Engineer: The target is an N-acetyltransferase from Enterobacterales: MFLPSGQSGVIRRYQAQDLDALMALWLTTTINAHPFIEQSYWYESEPLVRDVYIPDATSWVCCENDKIIGFISVMEQQFIGALFVDFSQQGKGIGKALIDQVKMHYPRLLLEVYRENTHALQFYLAMGFHIVSEQPHPETEQITLIMQWQAPLIAA

The starting minibinder is: MEELRRNREFLARIKRRAERVPPNSRVQRLLAELEEVLDELEEEPDEETARRAFDVIRELVRFFFQ

Predicted starting complex, target first:
Amino acid sequence: MFLPSGQSGVIRRYQAQDLDALMALWLTTTINAHPFIEQSYWYESEPLVRDVYIPDATSWVCCENDKIIGFISVMEQQFIGALFVDFSQQGKGIGKALIDQVKMHYPRLLLEVYRENTHALQFYLAMGFHIVSEQPHPETEQITLIMQWQAPLIAA
Amino acid sequence: MEELRRNREFLARIKRRAERVPPNSRVQRLLAELEEVLDELEEEPDEETARRAFDVIRELVRFFFQ
Repeated sequence: MFLPSGQSGVIRRYQAQDLDALMALWLTTTINAHPFIEQSYWYESEPLVRDVYIPDATSWVCCENDKIIGFISVMEQQFIGALFVDFSQQGKGIGKALIDQVKMHYPRLLLEVYRENTHALQFYLAMGFHIVSEQPHPETEQITLIMQWQAPLIAA
Repeated sequence: MEELRRNREFLARIKRRAERVPPNSRVQRLLAELEEVLDELEEEPDEETARRAFDVIRELVRFFFQ
């Protein structure tokens, strides 16, 4: 369990029965975080996320009182495809705990964040990610930043 | 080449799953590009072509957004 100071939340591996709850959290949270993108984009993306990407991802969930309040998904052992924390639970270190969980498993992590999602951008900078490039997203035309983190070398 | 084998397995998994959802033209283009790049790598390994494969895979997973 990686939650700071509390005993209420538990981080565990995603299980197939979590899918509906995870998708509901994703949809609500991503719409809220991206007011600069039409909501219809997220609804239209839902089948790809639900049936293509989540099934192929390695994911961890944060649970409080049997409710999923955050999750992180990694694809191809290096791409953070999703990190979402319930809006009402933000600012409690859940995002850091989820990031720390995946840092234990992967020596290098990459992600893409919309530049206008300044809260997420500042969060990833604080987590030790740095910007490696930027480009417009081909479907939304909004600018995205590719960010990277790499584990420190371990002296032998 | 273990990276080539992993990328071919990724391609196969994503193609199979994508058959079960509404077609997305961007996803279909990227899958076709990945297959072409992996074919080039199998025929002649080279760092620039390996970078192309990496970039295509990264763009495929872009549907996860922060």

Analyst: All structures and outcomes here come from computation, not experiment.

Engineer: Should I worry that R13L, L60F and F65K might wreck binding?

Analyst: Yes, binding is predicted to worsen greatly. Binder Arg13 forms salt bridges with target Asp56 and Glu76, which leucine cannot do. Binder Leu60 hydrogen-bonds to target Tyr53 through its backbone, while Phe65 only grazes the target. This candidate has no reliable pose, so blaming the lost charge is just an inference.

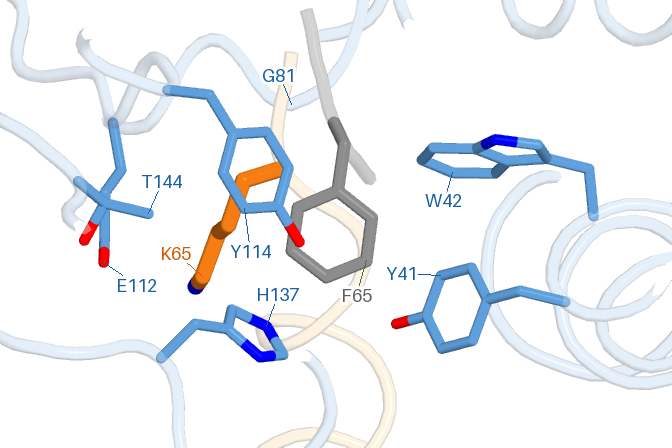
F65K, with the old side chain gray, the new one orange and target residues, including Trp42, Gly81 and Tyr114, blue. Only one of the repeated predictions is pictured each time, with dashes for its possible hydrogen bonds; a bond that most other predictions lack is treated as absent in the text.

Engineer: Would swapping the parent sequence for the R17F, Q66I candidate improve binding?

Analyst: No, it is a large predicted setback. Binder Arg17 lies against target Val52 and Pro55 and pairs with Asp56. Binder Gln66 hydrogen-bonds to target Tyr124 and the backbone of Leu83. Hydrophobic replacements cannot supply those polar links, which may be why the candidate cannot be placed with confidence.

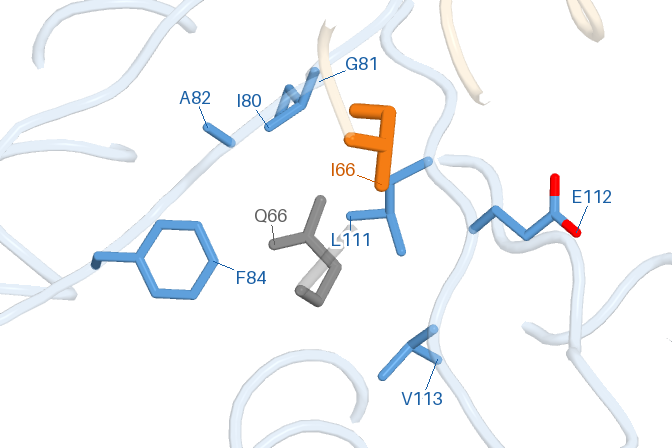
Q66I laid onto the parent's pose, near target Ile80, Gly81, Ala82 and Val113.

Engineer: Would R13H with R58I be preferred over the parent sequence?

Analyst: No, the parent is predicted to bind far better. Its Arg13 pairs with target Asp56 and Glu76, and its Arg58 rests on target Phe79 and Ile146. The new contacts are uncertain, but removing two positive charges plausibly suits this acidic site poorly.

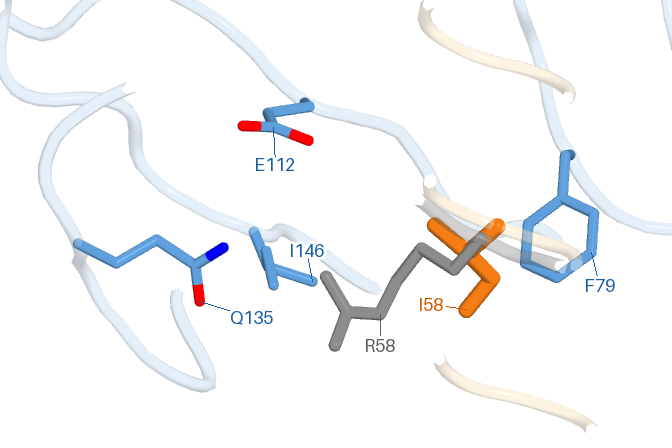
R58I laid onto the parent's pose, beside target Phe79, Glu112, Gln135 and Ile146.

Engineer: Could F10Y, L60F and R62Q damage binding?

Analyst: Yes, it is predicted to weaken. Binder Tyr10 keeps the contact with target Glu76, and binder Phe60 adds packing against target Tyr53. Binder Gln62 still touches target Glu112 but loses arginine's salt bridge to it, along with the contacts to Gln135 and His137. That loss may outweigh the added packing.

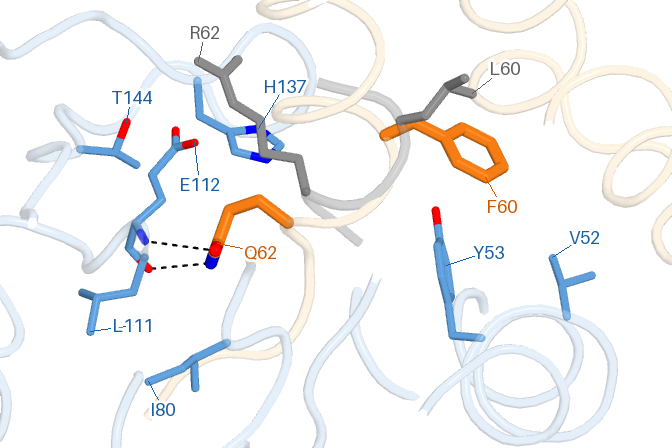
R62Q and L60F with target Tyr53, Glu112 and His137.

Engineer: Would moving to R58M and F64T improve our hit?

Analyst: No, the prediction is a setback. Binder Met58 preserves the packing on target Phe79 and Ile146. Binder Phe64 spans target Val49, Tyr53, Ile54, Met75 and Gly81, whereas threonine reaches only Val49 and Gly81. Despite a new hydrogen bond to the Gly81 backbone, it probably underfills this largely hydrophobic pocket.

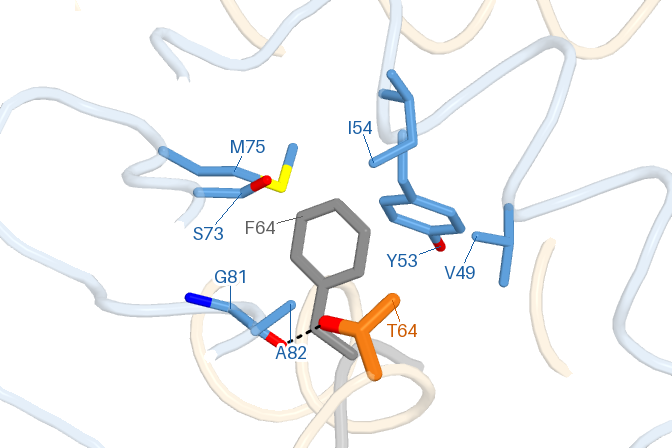
F64T among target Val49, Tyr53, Ile54, Met75 and Gly81.

Engineer: Would the F63E, F65G candidate engage the target better than the parent sequence?

Analyst: Yes, it is predicted to bind better and becomes the parent sequence. Binder Phe63, in the third helix, lies against target Leu48, Tyr53 and Glu139. Glutamate keeps the Tyr53 contact and adds hydrogen bonds to target Tyr41 and His137, suggesting that this spot suits an acceptor. Binder Gly65 sheds a ring that makes only glancing contacts, and binder Arg58 gains a salt bridge to target Glu112. Neither substitution can take the credit alone.

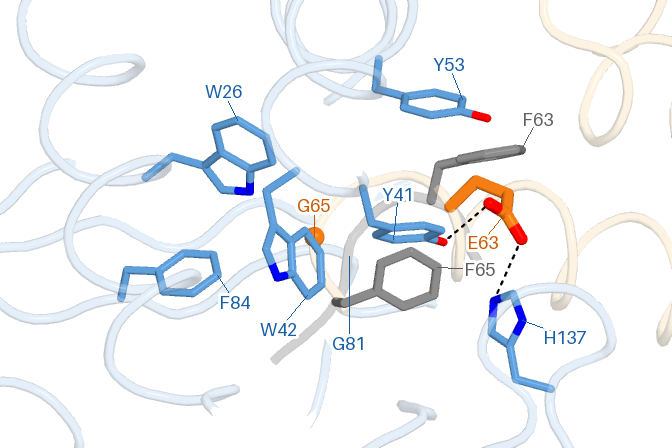
F65G and F63E with target Trp26, Tyr41, Tyr53 and His137.

Engineer: Are V21A, R26T and E63S a risk to binding?

Analyst: Yes, it is expected to worsen. In the binder's loop, Ala21 gives up valine's packing on target Pro47, Asp51 and Val52. Binder Thr26 hydrogen-bonds to target Glu139 but leaves Tyr41 and Ser45. Binder Ser63 bonds to target Tyr53 instead of Tyr41 and His137. The shorter side chains seem to lose more than they recover.

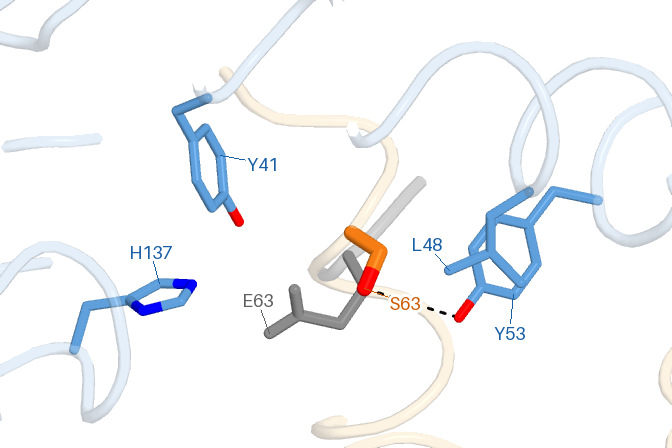
E63S beside target Tyr41, Leu48, Tyr53 and His137.

Engineer: Would adopting R13P and I14V be an improvement?

Analyst: No, a large setback is predicted. Binder Pro13 loses the salt bridges to target Asp56 and Glu76, and binder Val14 no longer reaches target Val52. Proline may also distort the first helix, which would fit the packing lost farther along at binder Arg17, Val21 and Pro22.

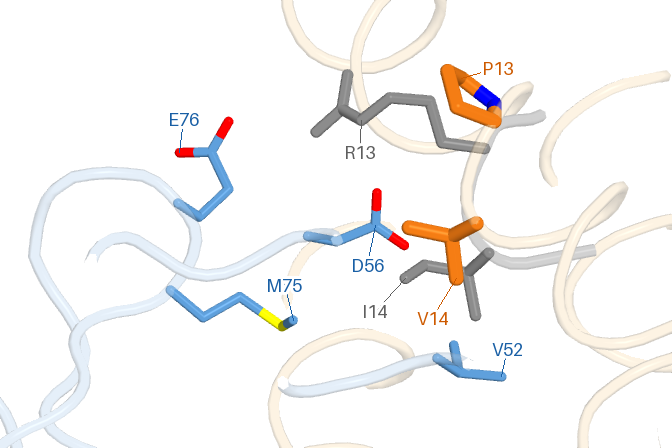
I14V and R13P facing target Val52, Asp56 and Glu76.

Engineer: Is the A18N, V21K, N24F candidate preferable to the parent sequence?

Analyst: No, the parent's predicted binding is far better. Its Ala18 brushes target Val52, its Val21 sits on target Pro47, Asp51 and Val52, and its Asn24 meets target Leu48. Larger side chains might crowd this stretch, but no dependable pose emerges to show it.

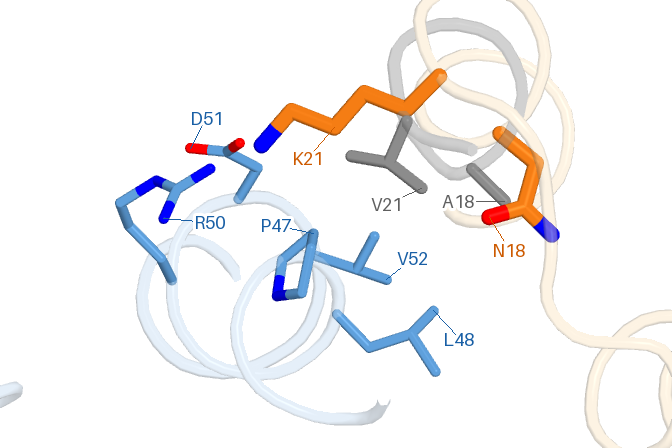
V21K and A18N laid onto the parent's pose, by target Pro47, Asp51 and Val52.

Engineer: Should I be concerned about R17Y with E63D?

Analyst: Yes, predicted binding falls sharply, and the placement is uncertain. Tyrosine cannot reproduce binder Arg17's salt bridge to target Asp56. Aspartate keeps binder Glu63's charge but is one carbon shorter, so it may struggle to reach both Tyr41 and His137 on the target.

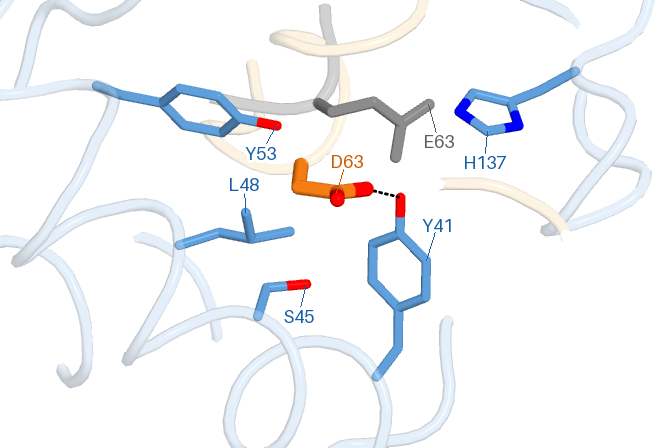
E63D near target Tyr41, Ser45, Tyr53 and His137.

Engineer: Would trading the parent sequence for F54W plus L60Y help?

Analyst: No, it is a modelled setback. Binder Trp54 stays on target Phe79 but loses Leu110. Binder Tyr60 adds packing on target Tyr53, yet binder Val21 and Pro22 lose target Val52 and Pro47, respectively. The bigger rings may shift how the binder sits.

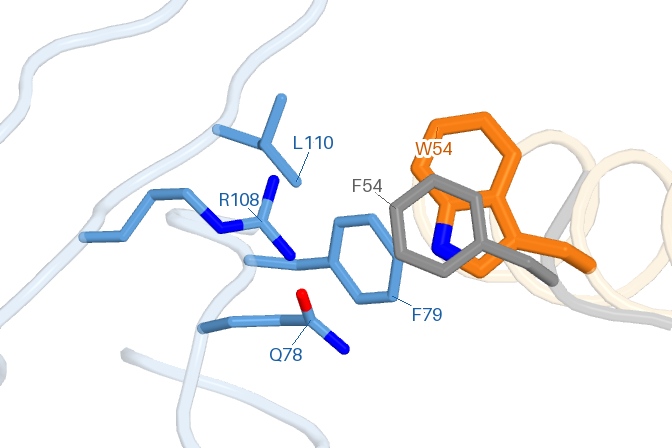
F54W with target Gln78, Phe79, Arg108 and Leu110.

Engineer: Would R6K, R58V and F64L be favored over the parent sequence?

Analyst: No, the parent is expected to bind far better. Binder Lys6 loses only a faint contact with target Glu76. Binder Val58 keeps target Phe79 but forfeits Ile146 and the Glu112 salt bridge. Binder Leu64 touches target Val52, Tyr53 and Met75, leaving much of phenylalanine's pocket, including Gly81. The latter two substitutions are the likelier causes.

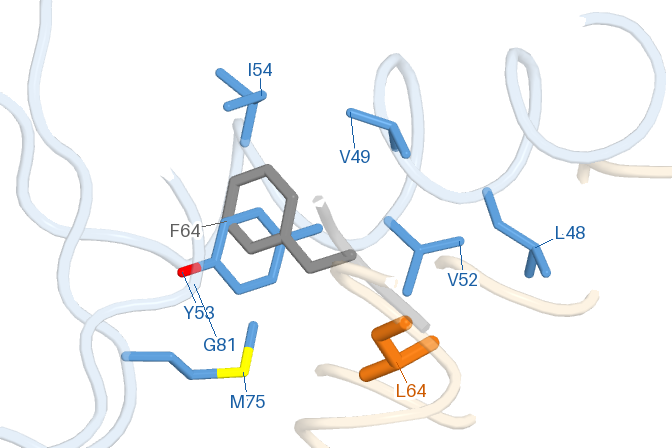
F64L among target Val52, Tyr53, Met75 and Gly81.

Engineer: Might F10Y and F64I hurt binding?

Analyst: Yes, it is predicted to decline. Binder Tyr10 meets target Met75 and Glu76 just as phenylalanine does. Binder Ile64 behaves like leucine, picking up target Val52 while losing Gly81 and several other pocket contacts. Binder Leu60 and Glu63 also lose hydrogen bonds to target Tyr53 and Tyr41, respectively, so a branched residue here may unsettle its neighbors.

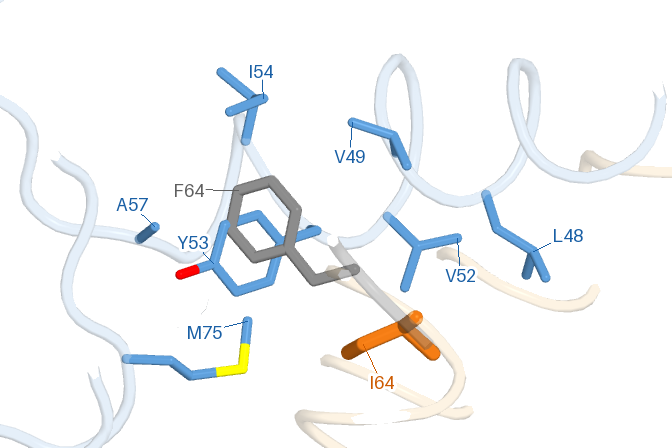
F64I with target Val49, Val52, Tyr53 and Met75.

Engineer: Would switching to N7I, R26Y and F64M improve our hit?

Analyst: Yes, it is a predicted improvement, and this becomes the parent sequence. Binder Met64 holds target Tyr53, Met75 and Gly81 and adds a backbone hydrogen bond to target Trp26. Its flexible, unbranched chain may fit where branched ones do not. Binder Tyr26 trades target Tyr41 and Ser45 for His137 and Pro138 while keeping Glu139. Binder Ile7 has no lasting target contact, and the three contributions cannot be separated.

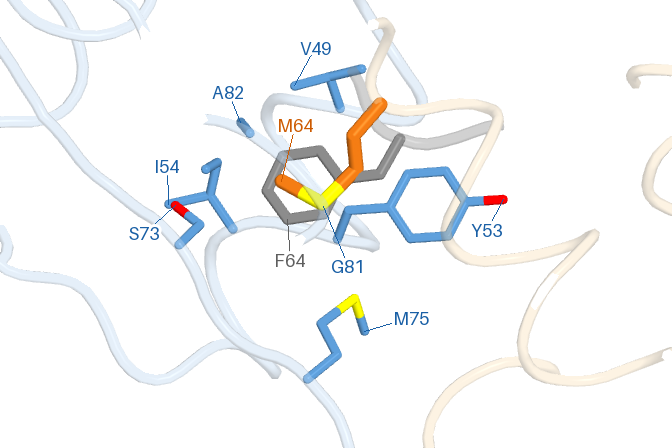
F64M among target Tyr53, Met75, Gly81 and Ala82.

Engineer: Would R58E with L60V be the better choice for engaging the target?

Analyst: No, the parent sequence is predicted to bind far better. Binder Arg58 pairs with target Glu112 and hydrogen-bonds to Gln135, and glutamate would probably repel Glu112. Valine also favors helices less than leucine, which could disturb binder Leu60's backbone bond to target Tyr53. Without a trustworthy pose, both ideas are tentative.

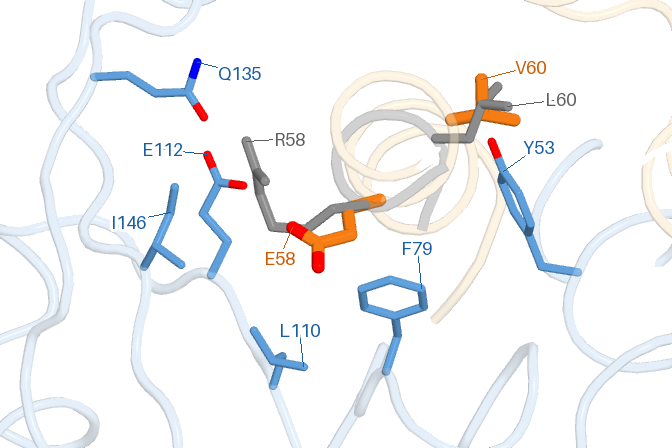
R58E and L60V laid onto the parent's pose, near target Tyr53, Phe79, Glu112 and Gln135.

Engineer: Should L60M and R62A worry me?

Analyst: Yes, computed binding is much worse. Binder Ala62 still touches target Glu112 but loses the salt bridge, the His137 packing and the Thr144 hydrogen bond. Binder Met60 exchanges the backbone bond to target Tyr53 for packing. As with R62Q, this suggests that arginine's reach and charge matter, although binder position 60 changes in both candidates.

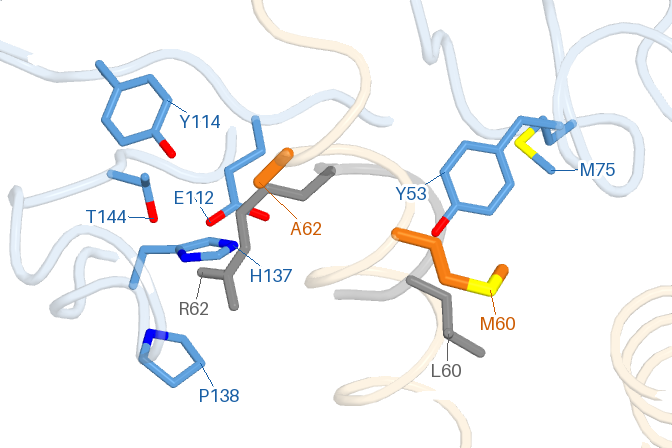
R62A and L60M with target Tyr53, Glu112, His137 and Thr144.

Engineer: Would replacing the parent sequence with the R17K, F54W candidate improve things?

Analyst: No, it is predicted to be a lateral change, so the parent stays. Binder Lys17 retains the salt bridge to target Asp56 and the packing on Val52 and Pro55, suggesting that either long, positive side chain can serve. Binder Trp54 keeps target Phe79 and exchanges Gln78 and Leu110 for Glu76.

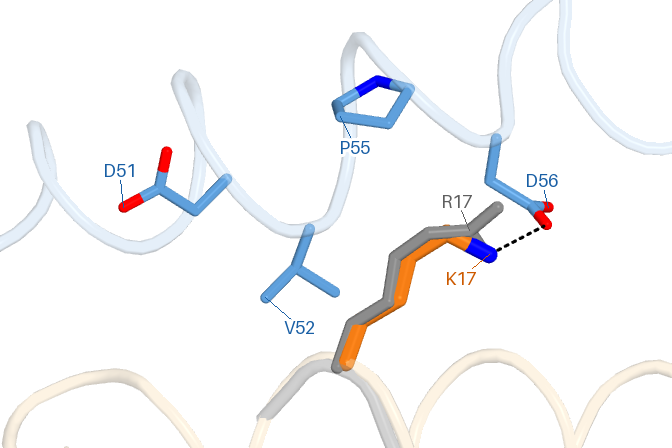
R17K beside target Asp51, Val52, Pro55 and Asp56.

Engineer: Would F10S with Q66P be preferred over the parent sequence?

Analyst: No, the parent is modelled to bind far better. Serine removes the ring that binder Phe10 rests on target Glu76. Binder Gln66 hydrogen-bonds to target His34, Ile80, Tyr114, Asn117 and Tyr124 through its backbone and side chain. Rigid proline, lacking both a polar side chain and a backbone NH, probably disrupts that network, though the candidate's pose is unresolved.

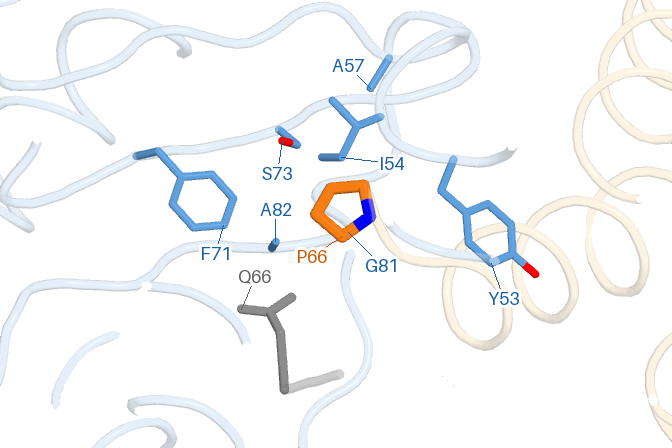
Q66P laid onto the parent's pose, with target Tyr53, Ser73, Gly81 and Ala82.

Engineer: Which design is best overall?

Analyst: The one carrying N7I, R26Y, F63E, F64M and F65G, which has a confidently modelled interface and is predicted to bind far better than the start: MEELRRIREFLARIKRRAERVPPNSYVQRLLAELEEVLDELEEEPDEETARRAFDVIRELVREMGQ

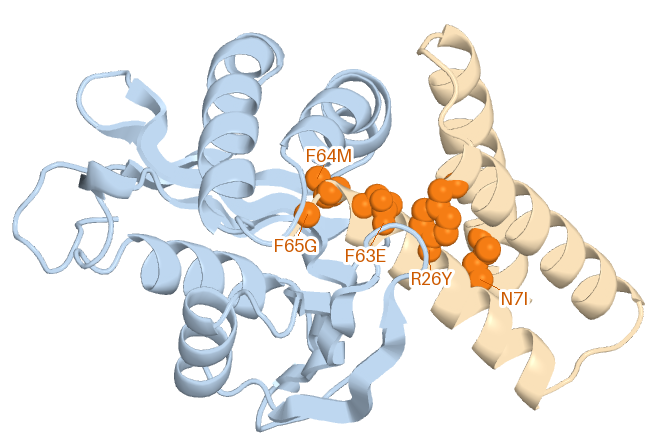
The whole final complex, with the target pale blue, the binder pale orange and side chains that differ from the start as orange spheres.

Engineer: What does this target want from a binder?

Analyst: Every candidate combines substitutions, so lessons about single positions are inferences. The predictions favor long, positive side chains facing two acidic patches: binder Arg13 and Arg17 (or lysine at 17) by target Asp56 and Glu76, and binder Arg58 and Arg62 at target Glu112.

They also favor methionine or phenylalanine at binder position 64, spanning target Tyr53, Met75 and Gly81. Around it, binder Glu63 reaches target Tyr41 and His137, glycine suffices at binder position 65, and binder Gln66 anchors the end of the chain with hydrogen bonds. Further packing comes from binder Val21 near target Pro47, binder Tyr26 on target Pro138, and binder Phe54 on target Phe79.

The predictions argue against neutralizing or reversing those positive charges, shortening binder Glu63, putting branched residues at position 64, or placing proline in the first helix. Candidates that replace binder Leu60 or Gln66 also consistently fare worse.